# Reshaping an antibody against the HicA toxin

A glutamate sits in a loop of HicA, the toxin of a Thermococcus toxin-antitoxin pair, near a strand surface rich in aromatic and aliphatic side chains. An antibody Fv was modelled against this site and altered mutant by mutant. All structures and outcomes here were computed, and none was tested experimentally.

Target: MPMKRDHLVSTLTSKGFQKVTNRDHDWFFFVDPHTGEVYTQIRTKLSRGKKYKTLSDDLLQKIRRQLKFENKKQFTDYIKCTYTHVDHYNSLKQRGLI

Starting Fv: VH: EVQLVESGGGLVQPGGSLRLSCAASGFTIDDGVMHWVRQAPGKGLEWVASIYVATGVKSYADSVKGRFTISADTSKNTAYLQMNSLRAEDTAVYYCARGNLYFDRSTNELVLNEYWGQGTLVTVSS VL: DIQMTQSPSSLSASVGDRVTITCRASQSVYDKLAWYQQKPGKAPKLLIYSASNLESGVPSRFSGSRSGTDFTLTISSLQPEDFATYYCQQRYSYLTFGQGTKVEIK

Here is the predicted structure of the unmutated complex.
Amino acid sequence: MPMKRDHLVSTLTSKGFQKVTNRDHDWFFFVDPHTGEVYTQIRTKLSRGKKYKTLSDDLLQKIRRQLKFENKKQFTDYIKCTYTHVDHYNSLKQRGLI
Amino acid sequence: EVQLVESGGGLVQPGGSLRLSCAASGFTIDDGVMHWVRQAPGKGLEWVASIYVATGVKSYADSVKGRFTISADTSKNTAYLQMNSLRAEDTAVYYCARGNLYFDRSTNELVLNEYWGQGTLVTVSS
Amino acid sequence: DIQMTQSPSSLSASVGDRVTITCRASQSVYDKLAWYQQKPGKAPKLLIYSASNLESGVPSRFSGSRSGTDFTLTISSLQPEDFATYYCQQRYSYLTFGQGTKVEIK
């Protein structure tokens, strides 16, 4: 299911990722909800410009894997707000990824 | 240009209440964690509370849990610490702090820095 | 709670001295440890994050290291502006400061 770039950006920045911009990309890094520590190993980037306003399903699955969501359902639940910032923190901690 | 400015400190009797403010300028607080850290006169630093502003997730030190409430108002770009049931041991300078992550324009390297306010004094005394 | 034990609580040193301050965590905090400098009447200043990374603008005479749960801040050649109180802070499970180390002129 394709998704609007702006929708994903809004979801990420409202639910635990800090947006940091360089010349070519918007980068998103996972933030510890309790300490504010940034886990730079949990990250993705999005290109800017008219060409990139819609994200393909293939790109969304790449982003999911980069952000370490376990499966498509978990990522969909995150986007719909049923899987929270704290839920992802707990998942990453239990899996030894942070 | 980036500033955090605390206000709302003062003298209060035990059992009283105060609300501290931390006004941010030069950046938006929306996507980060705001912290309150205190320092009793002649003593060390003590973390008090944190809020991840975007989600409202809050964390407290055991010494203040149930008495203090951290909050944020993104429309005013300000974090708050509501302090209730104040005790003599809450006497301290209260600082707010916030981490910042950015790409250095000249090196294109990821850089961390931290912003702190000047502090506001809270005195709890009869 | 994770406790941070700093040693020494104070030390006296001369300009040019090598100064070492240690901080021990009560359990593993991995590399989630910061070092701060604080001068009287001022807010703390971040020196080192993630155990060994220097904050931008911090002189290279400052360094941090980790061995298990033991963390060390080293000042290779003490300067007049380095007389201050230093704090460690763990950032792994909530936030905890050490009690501080005051570095005084001899």
């Amino acid at each position: 299911m394709p998704m609007k770039r702006d929708h994903l950006v809004s979801t990420l920045t409202s639910k635990g990722f800090q947006k940091v911009t360089n010349r070519d990309h918007d980068w998103f890094f996972f933030v510890d909800p309790h300490t504010g520590e940034v886990y730079t190993q949990i990250r993705t980037k999005l290109s800017r410009g008219k060409k990139y306003k819609t994200l393909s399903d293939d790109l969304l699955q790449k982003i999911r894997r980069q952000l370490k969501f376990e499966n498509k359902k978990q990522f969909t639940d995150y986007i719909k707000c049923t899987y929270t910032h704290v839920d992802h923190y707990n998942s990453l901690k239990q899996r030894g990824l942070i | 240009e980036v500033q955090l400015v605390e206000s709302g400190g003062g003298l209060v009797q035990p059992g009283g209440s105060l609300r501290l403010s931390c006004a941010a300028s030069g950046f938006t607080i929306d996507d980060g964690v705001m912290h309150w850290v205190r320092q009793a006169p002649g003593k060390g630093l003590e973390w008090v509370a944190s809020i991840y502003v975007a989600t409202g997730v809050k964390s407290y030190a055991d010494s203040v849990k149930g008495r203090f409430t951290i909050s944020a108002d993104t429309s005013k770009n300000t974090a708050y610490l509501q302090m209730n049931s104040l005790r003599a041991e809450d006497t301290a300078v209260y600082y707010c702090a916030r981490g910042n992550l950015y790409f250095d324009r000249s090196t294109n390297e990821l850089v961390l820095n931290e912003y702190w306010g000047q502090g506001t004094l809270v005195t709890v005394s009869s | 709670d994770i406790q941070m034990t700093q040693s020494p609580s104070s030390l006296s040193a001369s300009v040019g001295d090598r100064v070492t301050i240690t901080c021990r965590a009560s359990q593993s905090v991995y590399d989630k440890l910061a070092w701060y400098q604080q001068k009287p009447g001022k807010a703390p200043k971040l020196l080192i994050y993630s155990a060994s990374n220097l904050e931008s603008g911090v002189p290279s005479r400052f360094s941090g290291s980790r061995s298990g749960t033991d963390f060390t801040l080293t000042i290779s050649s003490l300067q007049p502006e380095d007389f201050a109180t230093y704090y460690c802070q763990q950032r792994y499970s909530y936030l905890t400061f050490g009690q501080g180390t005051k570095v005084e002129i001899k």

Antibody residues are marked HC (heavy chain) or LC (light chain) and numbered sequentially along each chain; unmarked residues belong to the toxin. Each mutant was made from, and compared with, the best design so far, called the template.

## HC Y52H and LC R91S/L95T

HC Tyr52 hydrogen-bonded to the Gly16 backbone and lay against Val31, Pro33 and His85. LC Arg91 formed a salt bridge with Glu37, and LC Leu95 touched Thr35. Predicted affinity fell sharply. No reliable pose emerged, so the cause is uncertain, though each replacement shortened a contacting side chain.

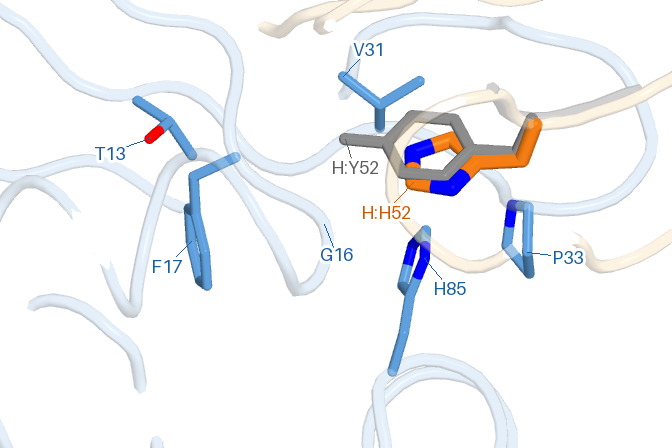
HC Y52H overlaid on the template's pose near Gly16, Val31 and Pro33, with the old side chain gray, the new one orange and target residues blue. Only one of the repeated predictions is pictured each time, with dashes for its possible hydrogen bonds; the text follows the consensus of the predictions, so the two can differ.

## HC L101E/F103L/L110W

These CDR-H3 residues covered the strands: HC Leu101 met Val20, Phe29 and Val38, HC Phe103 met Val20, Thr21, Asn22 and Trp27, and HC Leu110 met Phe29 and Thr40. The mutant came out far behind in the prediction. It could not be placed confidently; a carboxylate on this largely nonpolar surface may have been costly.

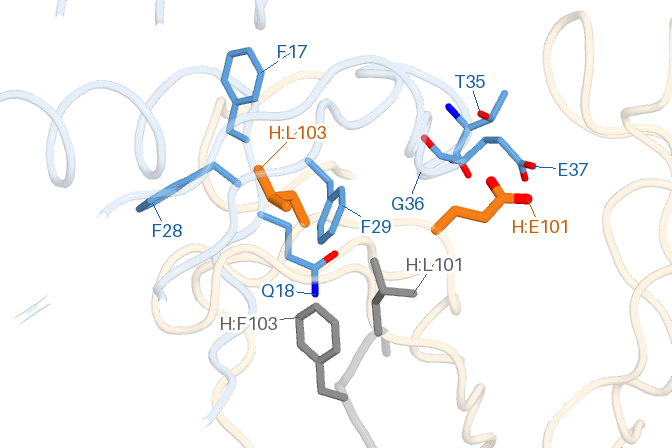
HC L101E/F103L overlaid on the template's pose near Gln18, Phe29 and Glu37.

## HC G99R/E109K and LC R91S

HC Gly99 and HC Glu109, both in CDR-H3, made no lasting contact, while LC Arg91 paired with Glu37. Predicted affinity rose, and this mutant became the template.

HC Arg99 took over the salt bridge, and LC Ser91 hydrogen-bonded to Glu37 and, through its backbone, to Thr35. HC Lys109 stayed clear of the toxin. Glu37 plausibly benefited from having a positive charge and a small hydroxyl partner together.

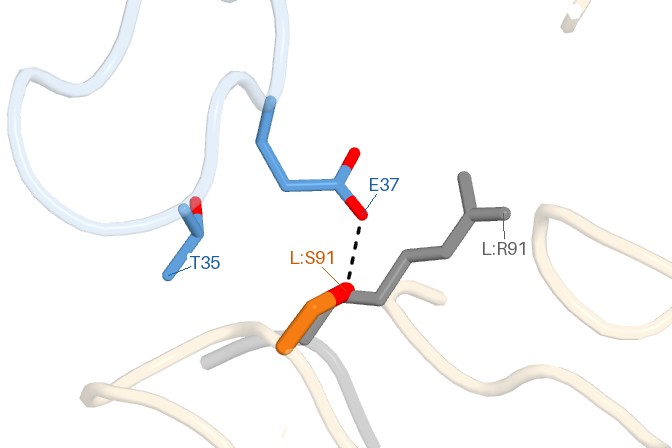
LC R91S beside Thr35 and Glu37.

## HC T55V and LC Y92R

HC Thr55 in CDR-H2 touched Lys15 and His85. LC Tyr92 in CDR-L3 lay against Lys93 and made hydrogen bonds with it and the Ile98 backbone. The modelled interaction got stronger, and both replacements joined the template.

HC Val55 kept the His85 contact, and LC Arg92 kept the Ile98 bond despite bringing a like charge near Lys93. Nearby, HC His35 and HC Tyr52 regained backbone bonds to Thr35 and Gly16. Better seating of these neighbours may explain the gain.

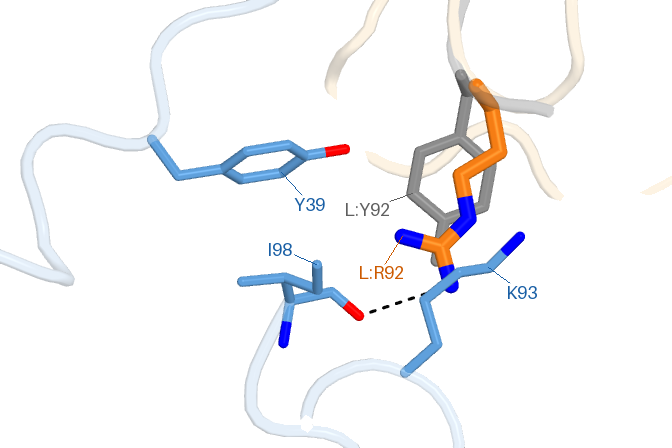
LC Y92R among Tyr39, Lys93 and Ile98.

## HC S50H/Y102F and LC K32H

HC Ser50 only grazed His34, as HC Tyr102 did Val20, while LC Lys32 rested on Glu37 and Tyr39. The combination was predicted to be strongly deleterious.

HC His50 bonded to the His34 backbone and LC His32 to Glu37, with HC Phe102 still peripheral. However, the HC Arg99 salt bridge and the bond from HC Tyr52 to Gly16 disappeared, probably outweighing those additions.

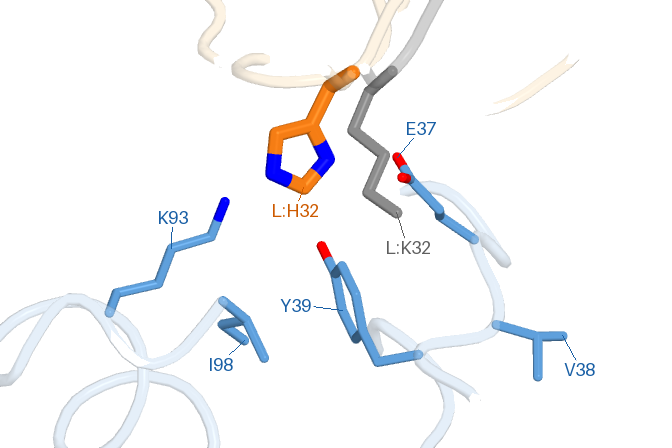
LC K32H beside Glu37 and Tyr39.

## HC L110I and LC S91Q/L95H

HC Leu110 touched Phe29, LC Ser91 bonded to Glu37, and LC Leu95 sat against Thr35. Predicted affinity dropped steeply.

HC Ile110 and LC His95 kept their partners, but LC Gln91 lost the Glu37 bond, and LC Arg92 let go of Ile98. Glutamine may have fitted poorly where serine had tucked in.

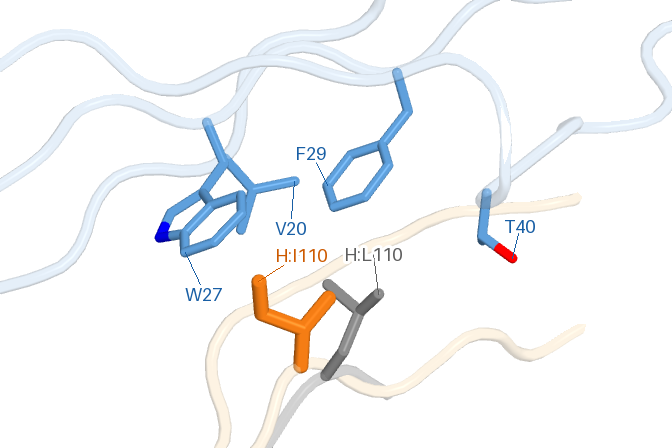
HC L110I near Trp27, Phe29 and Thr40.

## HC V33R/L101N

HC Val33 in CDR-H1 rested on Thr35 and Gly36, and HC Leu101 on Val20, Phe29 and Val38. These replacements were expected to reduce affinity.

HC Arg33 reached the Asp32 and Pro33 backbones, while HC Asn101 traded its nonpolar partners for bonds to Gln18 and Glu37. The pose shifted, and HC His35 and HC Tyr52 lost their backbone bonds. The new polar contacts apparently did not repay that disruption.

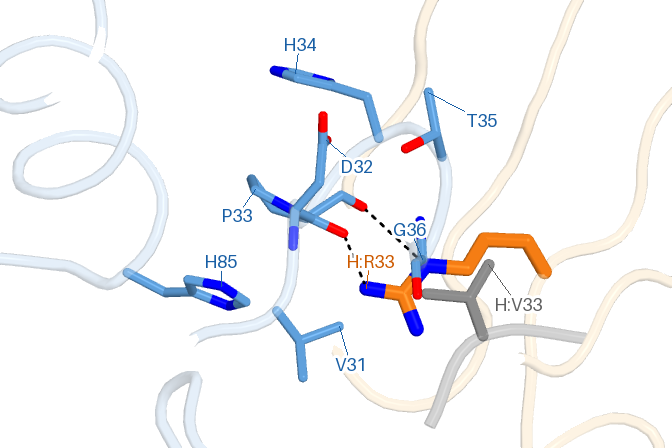
HC V33R beside Asp32, Pro33, Thr35 and Gly36.

## HC Y52D/L101I

HC Tyr52 spanned Gly16, Val31 and Pro33, and HC Leu101 occupied the patch around Phe29. The modelled interaction became much weaker. No dependable pose was found. Swapping a broad ring for a short acid is the likelier culprit, although isoleucine's different branching could also matter.

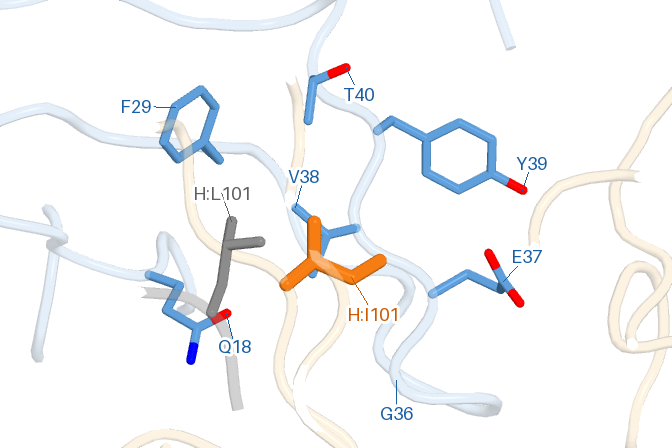
HC L101I overlaid on the template's pose near Phe29 and Val38.

## HC H35N/V57Y/R99K

HC His35 bonded to the Thr35 backbone, HC Val57 touched Pro33, and HC Arg99 paired with Glu37. In the prediction, this mutant finished well behind.

HC Tyr57 added contacts with His34 and Val86, but HC Asn35 scarcely reached Thr35, and HC Lys99 met Glu37 without a salt bridge. Geometry seemed to matter here as well as charge.

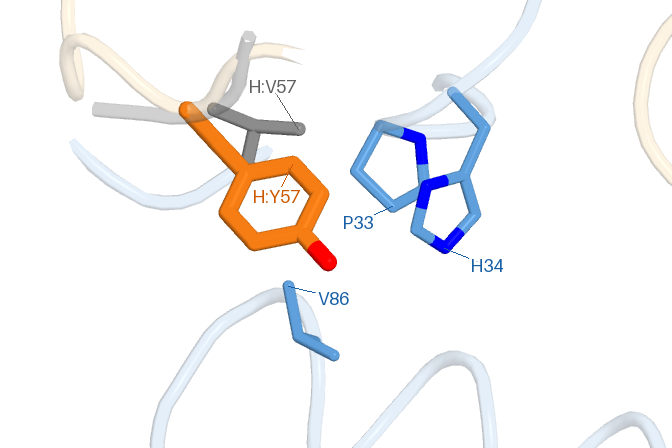
HC V57Y beside Pro33, His34 and Val86.

## HC S59H/F103H

HC Ser59 brushed His34, while HC Phe103 stretched from Val20 to Trp27. A large loss of affinity was predicted. The pose was too uncertain to interpret, but crowding near His34 or a more polar ring on the strands could have contributed.

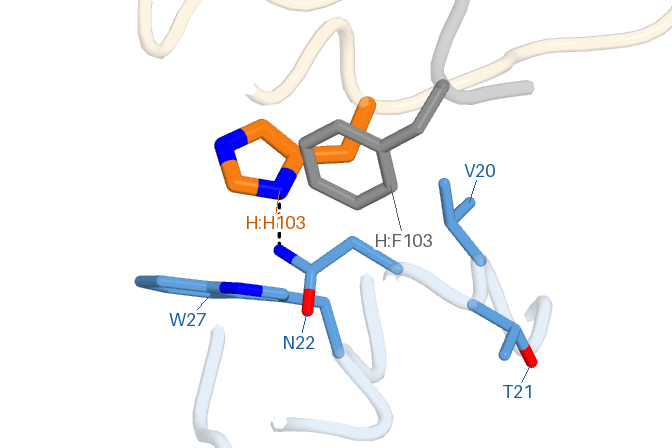
HC F103H near Val20, Thr21, Asn22 and Trp27.

## LC K32A/S91R/R92Y

LC Lys32 lay on Glu37 and Tyr39, LC Ser91 bonded to Glu37, and LC Arg92 to Ile98; the latter two reverted to their starting residues. Predicted affinity fell.

LC Arg91 restored its salt bridge and LC Tyr92 returned to Lys93, but without the Ile98 bond. LC Ala32 left Tyr39 and hardly met Glu37. Another arginine at Glu37 apparently could not offset these losses.

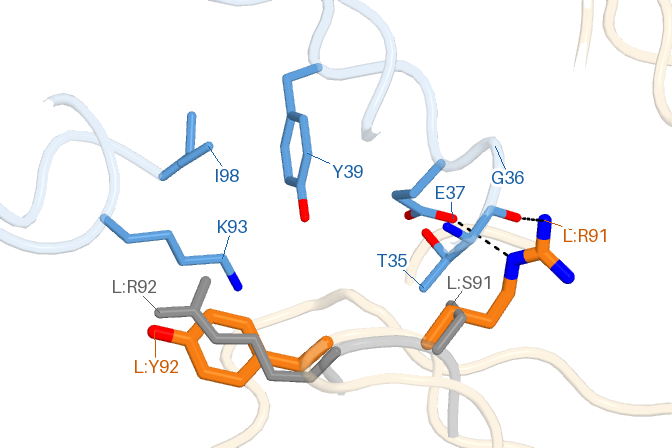
LC S91R/R92Y near Thr35, Glu37, Lys93 and Ile98.

## HC Y52W/L101G/N108A

HC Tyr52 bonded to Gly16, HC Leu101 covered Val20, Phe29 and Val38, and HC Asn108 skimmed Asn22 and Arg23. The changes were expected to reduce affinity greatly.

HC Trp52 preserved the packing but not the hydrogen bond. HC Gly101 offered only a backbone bond to Gln18, HC Ala108 made no lasting contact, and HC Phe103 slipped off Thr21 and Trp27. Uncovering the strands was probably expensive.

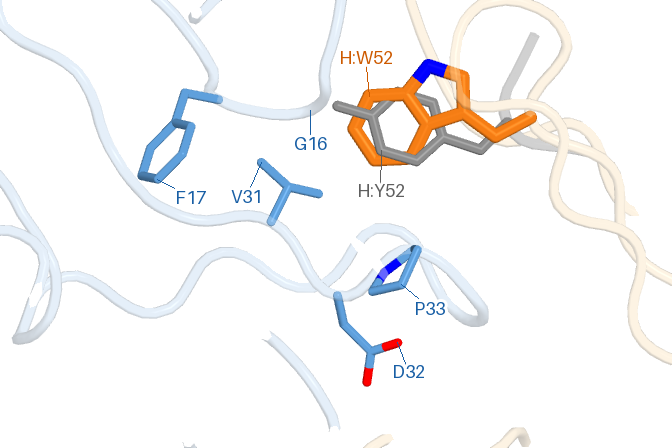
HC Y52W against Gly16, Val31 and Pro33.

## HC S50V/L110F

HC Ser50 sat at the edge of His34, and HC Leu110 against Phe29. The modelled interaction weakened markedly.

HC Phe110 spread onto Val20 and Trp27, and HC Val50 met Thr35. Meanwhile, HC Val33 and HC His35 both lost Thr35, suggesting that extra bulk had displaced an established grip on the loop.

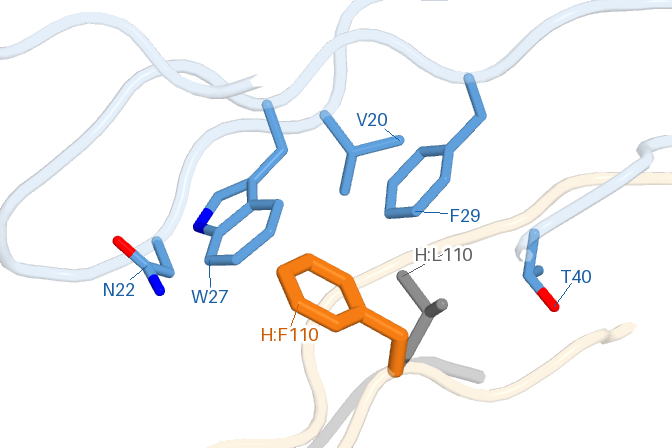
HC L110F among Val20, Trp27 and Phe29.

## HC V33T/Y52W

HC Val33 touched Thr35 and Gly36, while HC Tyr52 held the Gly16 backbone. This pair was predicted to be highly deleterious.

HC Thr33 retained only a faint contact with Gly36, and HC His35 lost Thr35. HC Trp52 lay on Gly16, Val31 and His85, again without the hydrogen bond, which hints that tyrosine supplied more than aromatic surface.

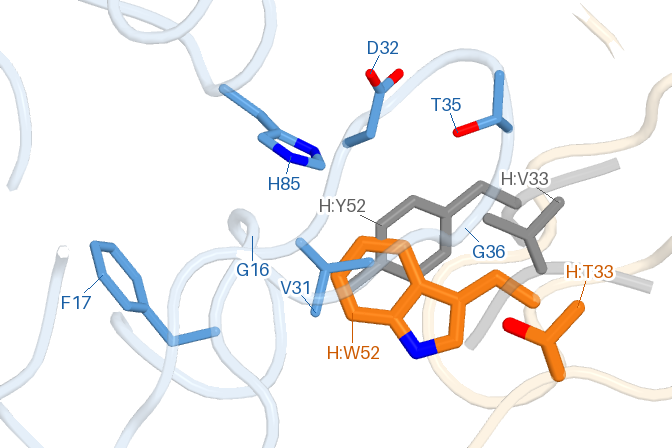
HC V33T/Y52W near Gly16, Val31, Gly36 and His85.

## HC A54H/F103H/N108S

HC Ala54 lightly touched Thr13 and Ser14, HC Phe103 covered Val20, Thr21, Asn22 and Trp27, and HC Asn108 grazed Asn22 and Arg23. The mutant came out behind in the prediction.

HC His54 gained a bond to the Thr13 backbone, but HC His103 kept only Asn22, and HC Ser108 had no steady partner. Lost nonpolar contact was the likely cost.

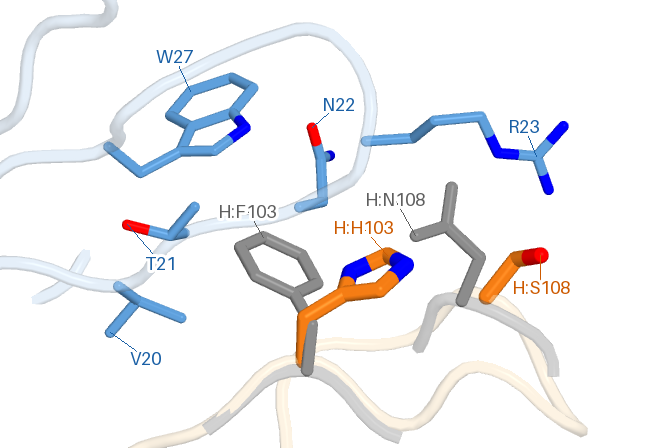
HC F103H/N108S near Val20, Asn22, Arg23 and Trp27.

## What HicA wants from a binder

The best design carried HC T55V/G99R/E109K and LC R91S/Y92R. It had a confidently modelled interface and higher predicted affinity than the starting Fv.

Final Fv: VH: EVQLVESGGGLVQPGGSLRLSCAASGFTIDDGVMHWVRQAPGKGLEWVASIYVAVGVKSYADSVKGRFTISADTSKNTAYLQMNSLRAEDTAVYYCARRNLYFDRSTNKLVLNEYWGQGTLVTVSS VL: DIQMTQSPSSLSASVGDRVTITCRASQSVYDKLAWYQQKPGKAPKLLIYSASNLESGVPSRFSGSRSGTDFTLTISSLQPEDFATYYCQQSRSYLTFGQGTKVEIK

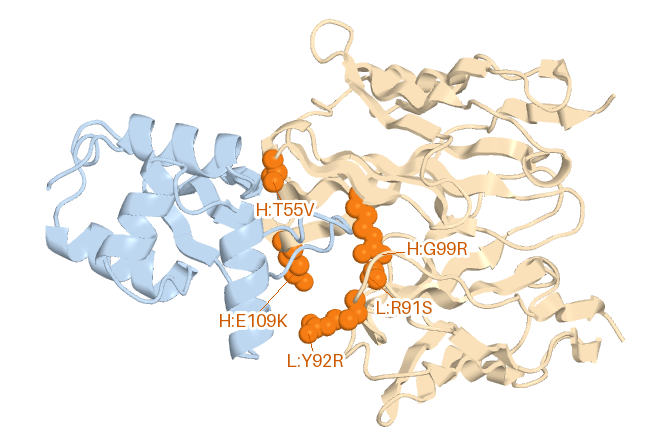
The final complex, with the toxin pale blue, the Fv pale orange and side chains that differ from the start as orange spheres.

Replacements always came in groups, so preferences at single positions are inferences. Around Glu37, the predictions favor arginine at HC 99, a small hydroxyl at LC 91 and lysine at LC 32 reaching Tyr39. They favor backbone hydrogen bonds from HC His35 to Thr35, HC Tyr52 to Gly16 and LC Arg92 to Ile98, with compact nonpolar residues at HC 33 and HC 55. Over Val20, Trp27 and Phe29, they favor the hydrophobic set of HC Leu101, HC Phe103 and HC Leu110.

The predictions argue against polar residues on that strand surface, larger side chains at HC 50, and replacing HC Tyr52. Even conservative swaps belonged to mutants that fell behind, and new contacts did not pay in the models when the hold on Thr35 or Gly16 was lost.